# Shaping a minibinder for a Serratia Tsi6 domain-containing protein

The target was a Tsi6 domain-containing protein from Serratia.

Target sequence: MHKSTIYYLNEALLILKQRRTKLPNLPLYQSAINQIEYVKSILEGKENDKSKLHTMTLGAYASKEFDTTDPELAKHLSNVNYIVSQMASGLKVILPHEQDMEHINRQKRYKKK

Starting binder sequence: QKILMEVLLDFVDSGGADDDDLEITFRKFVEFAKRNGVRMSLKEALKTARMISGSLKNEEKLAEIYREVMQ

Predicted structure:
Amino acid sequence: MHKSTIYYLNEALLILKQRRTKLPNLPLYQSAINQIEYVKSILEGKENDKSKLHTMTLGAYASKEFDTTDPELAKHLSNVNYIVSQMASGLKVILPHEQDMEHINRQKRYKKK
Amino acid sequence: QKILMEVLLDFVDSGGADDDDLEITFRKFVEFAKRNGVRMSLKEALKTARMISGSLKNEEKLAEIYREVMQ
Repeated sequence: MHKSTIYYLNEALLILKQRRTKLPNLPLYQSAINQIEYVKSILEGKENDKSKLHTMTLGAYASKEFDTTDPELAKHLSNVNYIVSQMASGLKVILPHEQDMEHINRQKRYKKK
Repeated sequence: QKILMEVLLDFVDSGGADDDDLEITFRKFVEFAKRNGVRMSLKEALKTARMISGSLKNEEKLAEIYREVMQ
């Protein structure tokens, strides 16, 4: 399967919905689902108000809520957050799997501290 | 090596979280995790209590239960 922006969003939705089914009392799962559905609606042209991209919490969920308790979910949310951060900044989105070692190595060669 | 979420989901699948009493469920979960060889900090255990119940009540009591089971 060719990976796309929608692919990463759908993969996160799948695991979130599975978690919500098993742990229905934790509101974080539904909150994350709602946020990702909003991103999808922007990408599908169904939502024109992009202002909420700047107030999303998916990155915090990945790094603070799930980082040690649910690393699988944390990774999916981190991938989505990487996409959303670029969308919020008006950038052309680089997908998580397109971040190759050559790109990373070039950044290191600039000797940034 | 089992991670905490895998053990929590196994606990839920076995019917361990069917009880409405958070203190009873939390004790059962900490005991279940201990039997399955999962090491978790108090902070991680309290996160699982929140995952089960949706909110955290009587955190001091839950901490006492954790320490009692883990002694």

All structures and outcomes here were computed rather than measured, so real binding may differ.

## Helix 1 and the target's K22 and L23

Round 1 made the change L8→N in the binder's first helix, where the leucine rested against the target's L23. With L8→N, the predicted association with the target deteriorated sharply, and the starting design remained the template, the best design so far. The variant could not be placed reliably on the target. Asparagine is polar and a poor helix former, so it may have weakened both the hydrophobic contact and the helix.

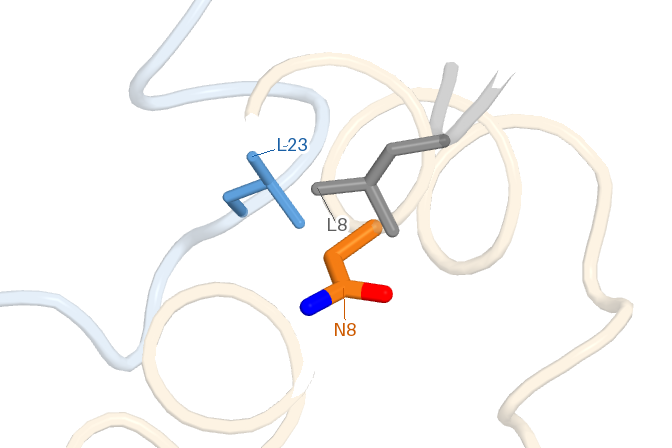
L8→N overlaid on the template's pose beside target L23, with the old side chain gray, the new one orange and target residues blue. Only one of the repeated predictions is pictured each time, with dashes for its possible hydrogen bonds; the discussion ignores those that don't recur across predictions.

Round 2 combined L8→Y/D13→Y/E44→L. In the template, L8 touched the target's L23, D13 formed a salt bridge with its K22, and E44, on helix 3, hydrogen-bonded to its T68 and leaned on T69. Predicted affinity for this variant went down steeply, and no dependable binding mode emerged. Tyrosine cannot form the salt bridge, nor leucine the side-chain hydrogen bond, but no single change could be blamed.

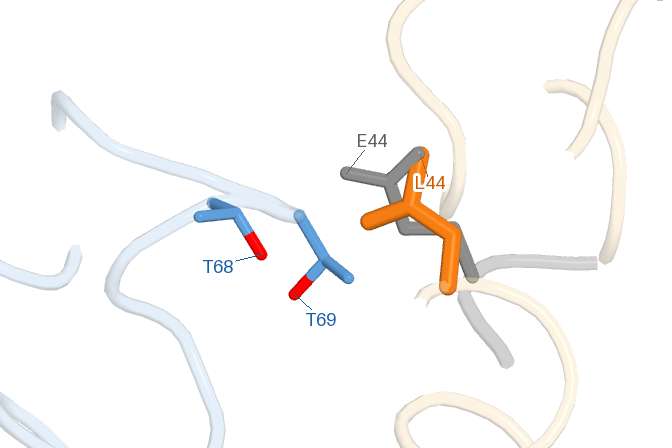
E44→L beside target T68 and T69.

Round 3 tried L9→K, at a helix 1 leucine that lay against the target's K22. Carrying L9→K, the binder formed a modelled interaction far weaker than the template's. Its position on the target became uncertain, plausibly because a positive charge beside another lysine replaced hydrophobic packing with repulsion.

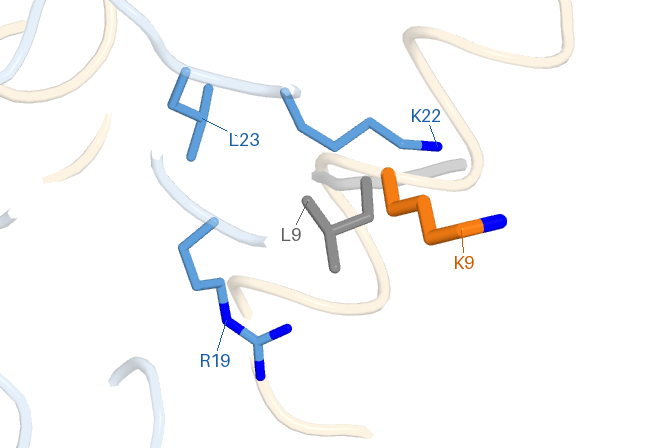
L9→K overlaid on the template's pose near target R19, K22 and L23.

Round 4 introduced I3→S/M5→Q/I52→L. The binder's I3, in the opening loop, touched target P71. M5, on helix 1, nestled against target R19, L23 and D70 and shared a backbone hydrogen bond with T69, while I52, on helix 3, bonded through its backbone to target N25. The computed outcome was a complex of about the same stability, so the template stayed.

S3 made no lasting contact, and L52 kept the bond to N25. Q5 shifted to the target's D70 and P71 and hydrogen-bonded to E72, while the binder's L8 and L9 lost their packing. The new polar bonds may have offset those losses.

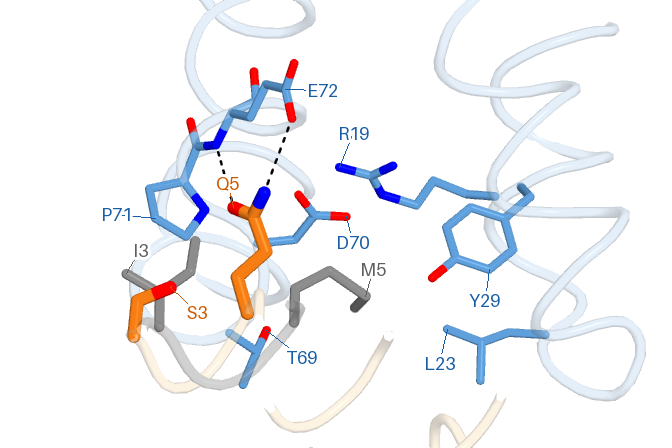
M5→Q and I3→S among target R19, L23, T69, D70, P71 and E72.

Round 5 made L9→P, again replacing the leucine next to target K22. The complex with this variant was predicted to hold together much less tightly than the template's, and it had no trustworthy arrangement. Proline lacks the backbone amide hydrogen that a helix uses for bonding, so it probably distorted helix 1 as well as removing the leucine's contact.

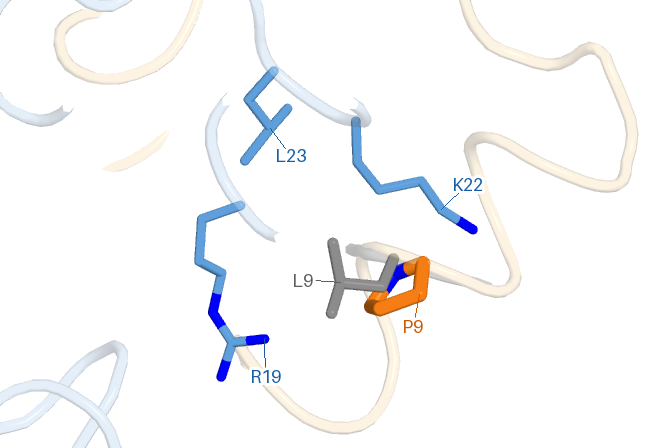
L9→P overlaid on the template's pose near target R19, K22 and L23.

Round 6 tested V12→P, at a helix 1 valine that only grazed the target's K22 and L23. If this change was made, binding was expected to be far poorer. No reliable placement was found. With so little direct contact to lose, the likelier cause was disruption of the helix that presented the binder's L8, L9 and D13.

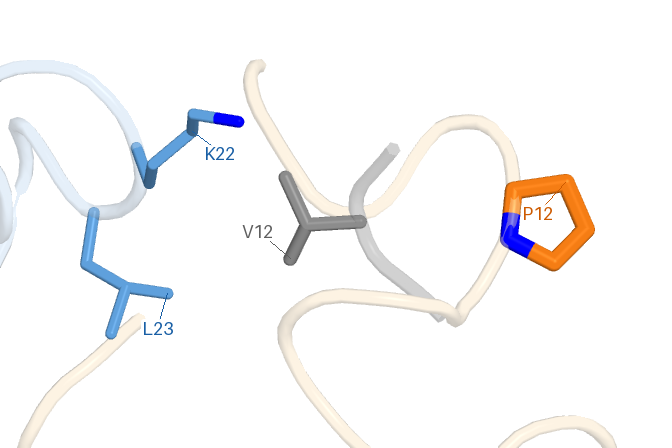
V12→P overlaid on the template's pose near target K22 and L23.

## Helices 2 and 3 and the target's loops

Round 7 made K28→R on helix 2, where the lysine had no persistent contact with the target. With K28→R, the predicted association improved, and the variant became the template. R28 made no lasting contact either, so the interface did not explain the gain.

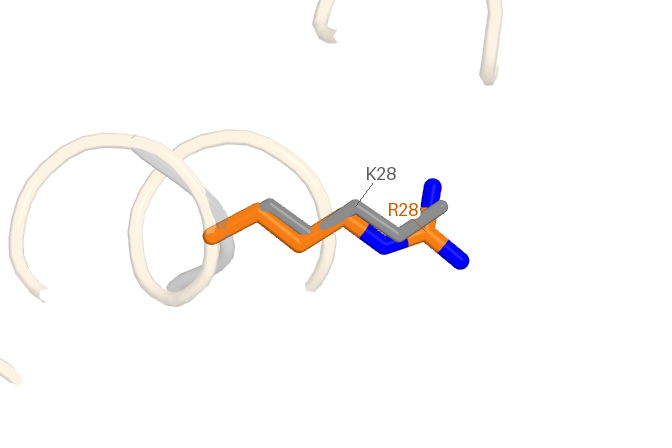
K28→R, with no target residue close enough to draw.

Round 8 tried E44→D, shortening the helix 3 side chain that hydrogen-bonded to target T68 and rested on T69. Predicted affinity for the E44→D variant went up, and the change joined R28 in the template. D44 kept both contacts, and the binder's K47 gained packing against target E65. Aspartate carries the same charge with one fewer rotatable bond, so it may have made the same hydrogen bond while giving up less freedom.

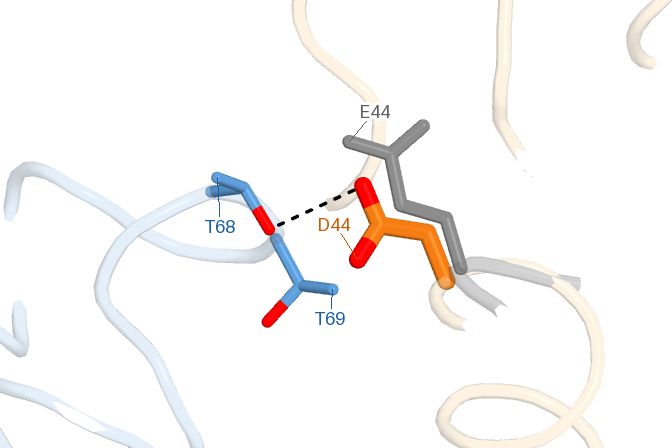
E44→D beside target T68 and T69.

Round 9 tested I52→L alone, at the residue whose backbone bonded to target N25. Carrying I52→L, the binder formed a predicted interaction that roughly matched the template's, and the change was not kept. The bond persisted, as might be expected when a contact uses the main chain and the two side chains are isomers.

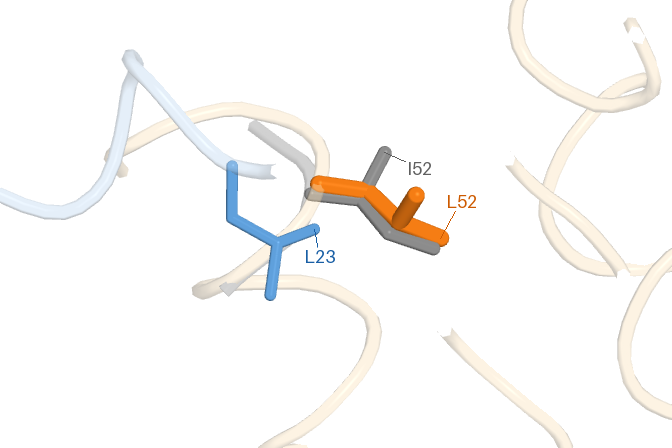
I52→L near target L23.

## The binder's N-terminus and helix 3

Round 10 isolated M5→Q, replacing the methionine that touched target R19, L23 and D70 and bonded to the backbone of T69. The computed outcome left the complex about as stable as before, and the template stood.

As in round 4, Q5 lay against target D70 and P71 and hydrogen-bonded to both the backbone and side chain of E72. The binder's I3, L8 and L9 lost their packing, while V12 met target K22. Helix 1 seemed to have a second, comparable way of sitting on the target.

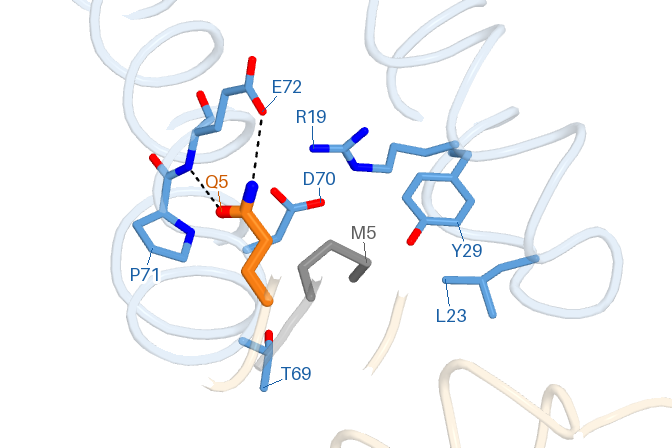
M5→Q among target R19, L23, T69, D70, P71 and E72.

Round 11 combined I3→N/L4→H/M5→K. I3 had touched the target's P71, L4 its T69, and M5 its R19, L23, T69 and D70. The complex with this variant was predicted to be much less tight than the template's, with no dependable geometry. Making three neighboring hydrophobic residues polar may have removed too much packing at once, though their shares could not be separated.

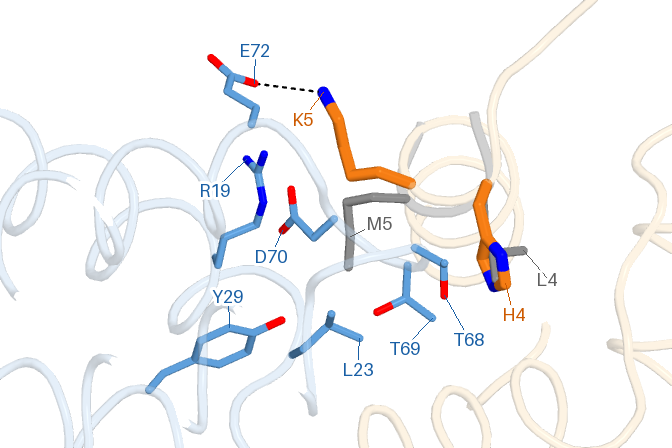
M5→K and L4→H near target R19, L23, T68, T69 and D70.

Round 12 made G54→Q in the loop after helix 3, where the glycine just brushed target N25, L26 and P27. If this change was made, binding was expected to be poorer. Q54 settled against N25, but the binder's R50 lost its contact with target L26. Glycine's small size and flexible backbone may have let this loop fit more comfortably.

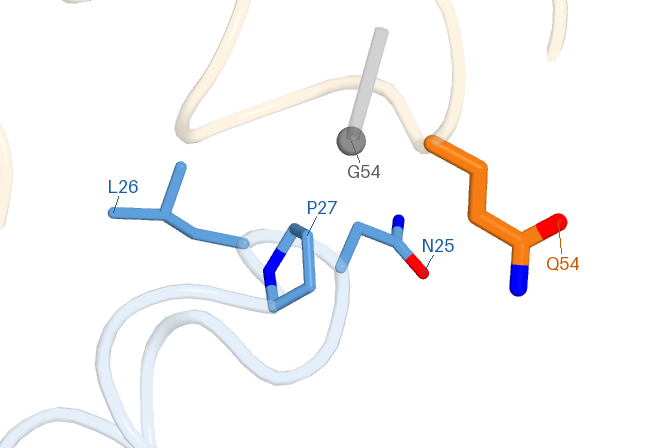
G54→Q beside target N25, L26 and P27.

Round 13 introduced L4→N/M5→A/M51→Q. L4 had rested on target T69 and M5 on target R19, L23 and D70, while M51, on helix 3, reached target L26, F66 and T69. With these changes, the modelled association deteriorated greatly.

N4 gained a hydrogen bond to the backbone of target T68, and Q51 bonded to target E65 and T69. However, A5 no longer reached R19 or L23, Q51 left F66, and the binder's I3 and R50 lost packing too. Polar groups must shed water to bond, so the new bonds probably could not repay the lost hydrophobic contact.

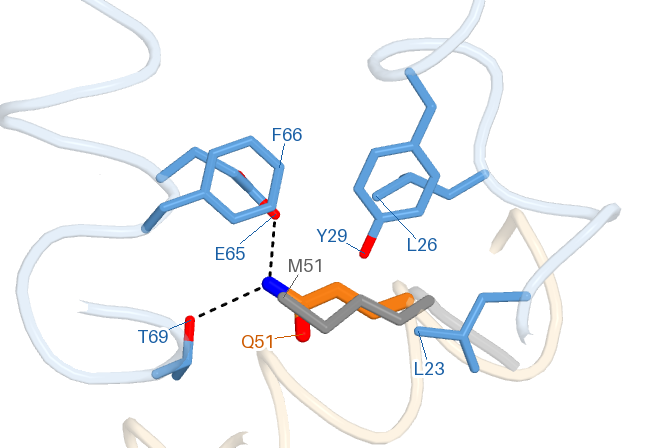
M51→Q among target L26, E65, F66 and T69.

Round 14 tried M5→Y alone, at the methionine lying against target R19, L23 and D70. Predicted affinity for the M5→Y variant fell a long way. Y5 kept the methionine's contacts, but the damage appeared elsewhere: D13 lost its salt bridge to target K22, K47 lost its bond to the backbone of target E65, and M51 traded target F66 for L23. The rigid ring may have nudged the whole binder out of position in a way that flexible glutamine had not.

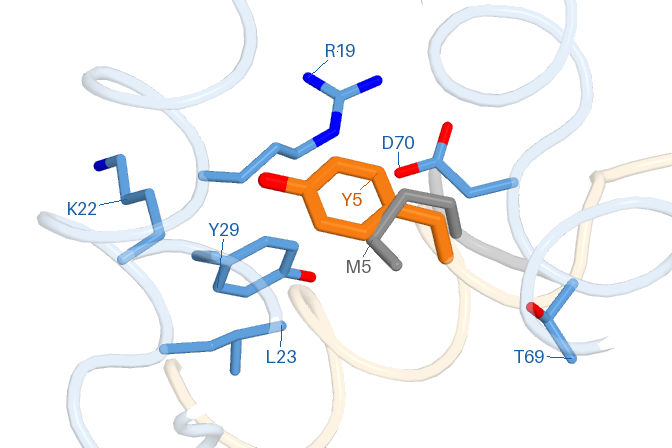
M5→Y among target R19, K22, L23, T69 and D70.

Round 15 made D44→R, replacing the aspartate that bonded to target T68 and touched T69. Carrying D44→R, the binder formed a predicted interaction far weaker than the template's. R44 bonded to the backbone of T68 but no longer rested on T69, and the binder's R50 came away from target L26. Since aspartate had also beaten glutamate, this site seemed to suit a short acidic residue.

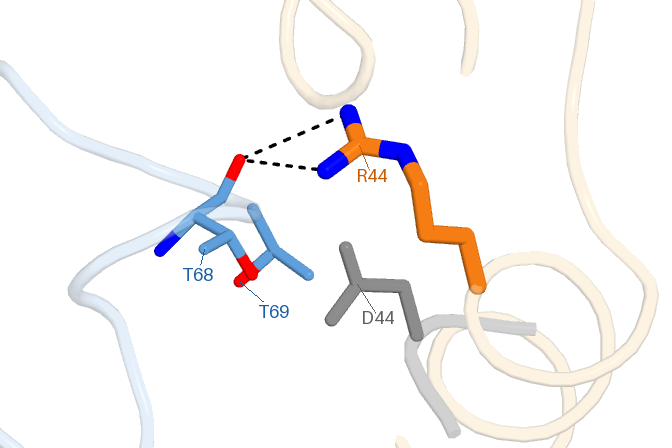
D44→R beside target T68 and T69.

## The binder's loops and the target's L23 and F66

Round 16 combined I3→T/G37→K/I52→L. I3 had touched target P71, the loop residue G37 had no regular partner on the target, and I52 bonded through its backbone to target N25. The computed outcome was a more stable complex, and all three changes entered the template.

Neither T3 nor K37 held a lasting contact, and L52 kept its bond. The binder's L9 gained target L23, while M5 lost its backbone bond to target T69 and M51 lost target L26. These shifts did not clearly explain the gain. I52→L had been neutral alone, which pointed to the other changes or to the combination.

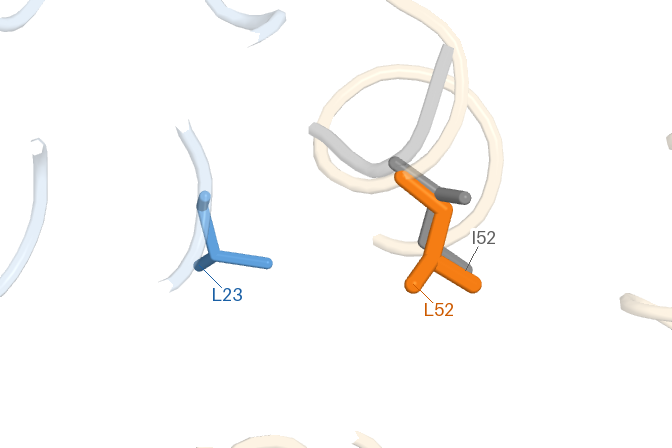
I52→L beside target L23.

Round 17 tested M51→A, trimming the methionine that lay against target F66. The complex with this variant was predicted to be about as tight as the template's, so M51 stayed. A51 only skimmed target L23, N25 and L26, but T3 met target P71, M5 regained its backbone bond to target T69, and L9 reached target R19. Those gains may have compensated for the missing side chain.

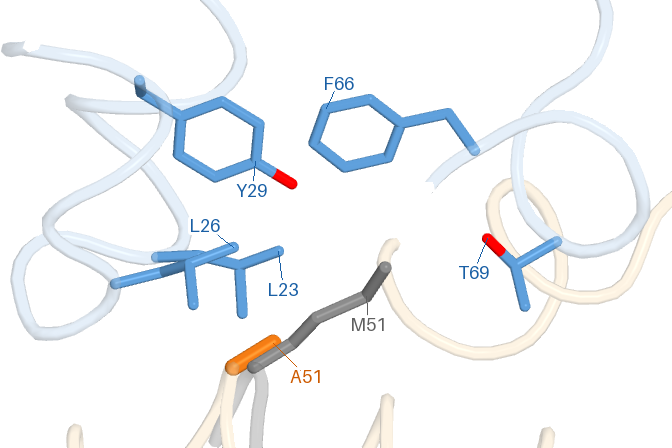
M51→A among target L23, L26, Y29, F66 and T69.

Round 18 introduced M5→W/M51→F/S53→L. M5 had touched the target's R19 and D70 and M51 its F66, while S53, on helix 3, scarcely reached its N25. If these changes were made, binding was expected to be much poorer. The variant found no convincing position on the target. All three side chains grew, so crowding was a plausible cause, in line with M5→Y, although tryptophan was not tested alone.

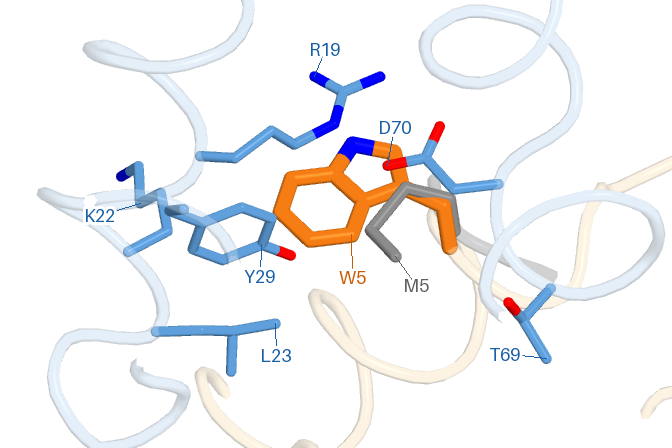
M5→W among target R19, K22, L23, T69 and D70.

Round 19 combined L4→A/L9→F/D44→E. L4 had leaned on target T69, L9 on target K22 and L23, and D44 had engaged target T68 and T69. With these changes, the predicted association deteriorated severely, leaving no reliable structure for the complex. D44→E undid an earlier gain, and lost packing at position 4 or extra bulk at position 9 may have added to the cost.

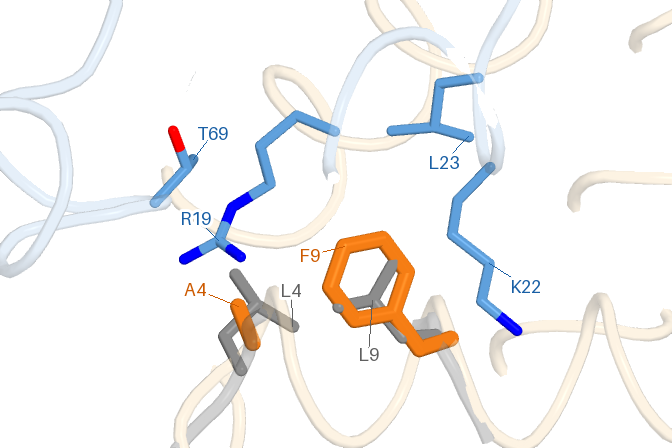
L9→F and L4→A near target R19, K22, L23 and T69.

## The whole interface

The best design was the template from round 16, carrying I3→T/K28→R/G37→K/E44→D/I52→L. It was predicted to bind far better than the starting design, with a confidently modelled interface.

Final binder sequence: QKTLMEVLLDFVDSGGADDDDLEITFRRFVEFAKRNKVRMSLKDALKTARMLSGSLKNEEKLAEIYREVMQ

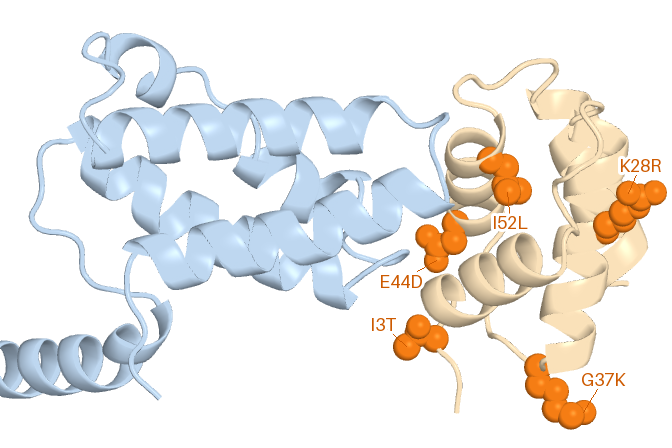
The final complex, with the target pale blue, the binder pale orange and side chains that differ from the start as orange spheres.

The predictions favored an unbroken helix 1 with leucines at positions 4, 8 and 9, the first against target T69 and the others around target K22 and L23. An acidic D13 paired with K22, though neither it nor L4 was changed alone. Position 5 suited a flexible, medium-sized side chain, either methionine against target R19 and D70 or glutamine reaching E72.

On helix 3, they favored a short acidic D44 at target T68 and T69. The binder's K47 and R50 were never varied, but K47 bonded to the backbones of target K64 and E65 and formed a salt bridge with D67, while R50 rested on target L26. Position 51 accepted methionine or alanine, and position 52, bonding to target N25 through its backbone, accepted isoleucine or leucine. R28, and T3 and K37 together with L52, were favored for reasons the contacts did not reveal.

The predictions argued against proline in helix 1, asparagine at position 8, lysine at 9, an aromatic ring at 5, arginine at 44 and glutamine in place of G54. They also disfavored stripping three hydrophobic contact residues at once, even when new hydrogen bonds came in exchange.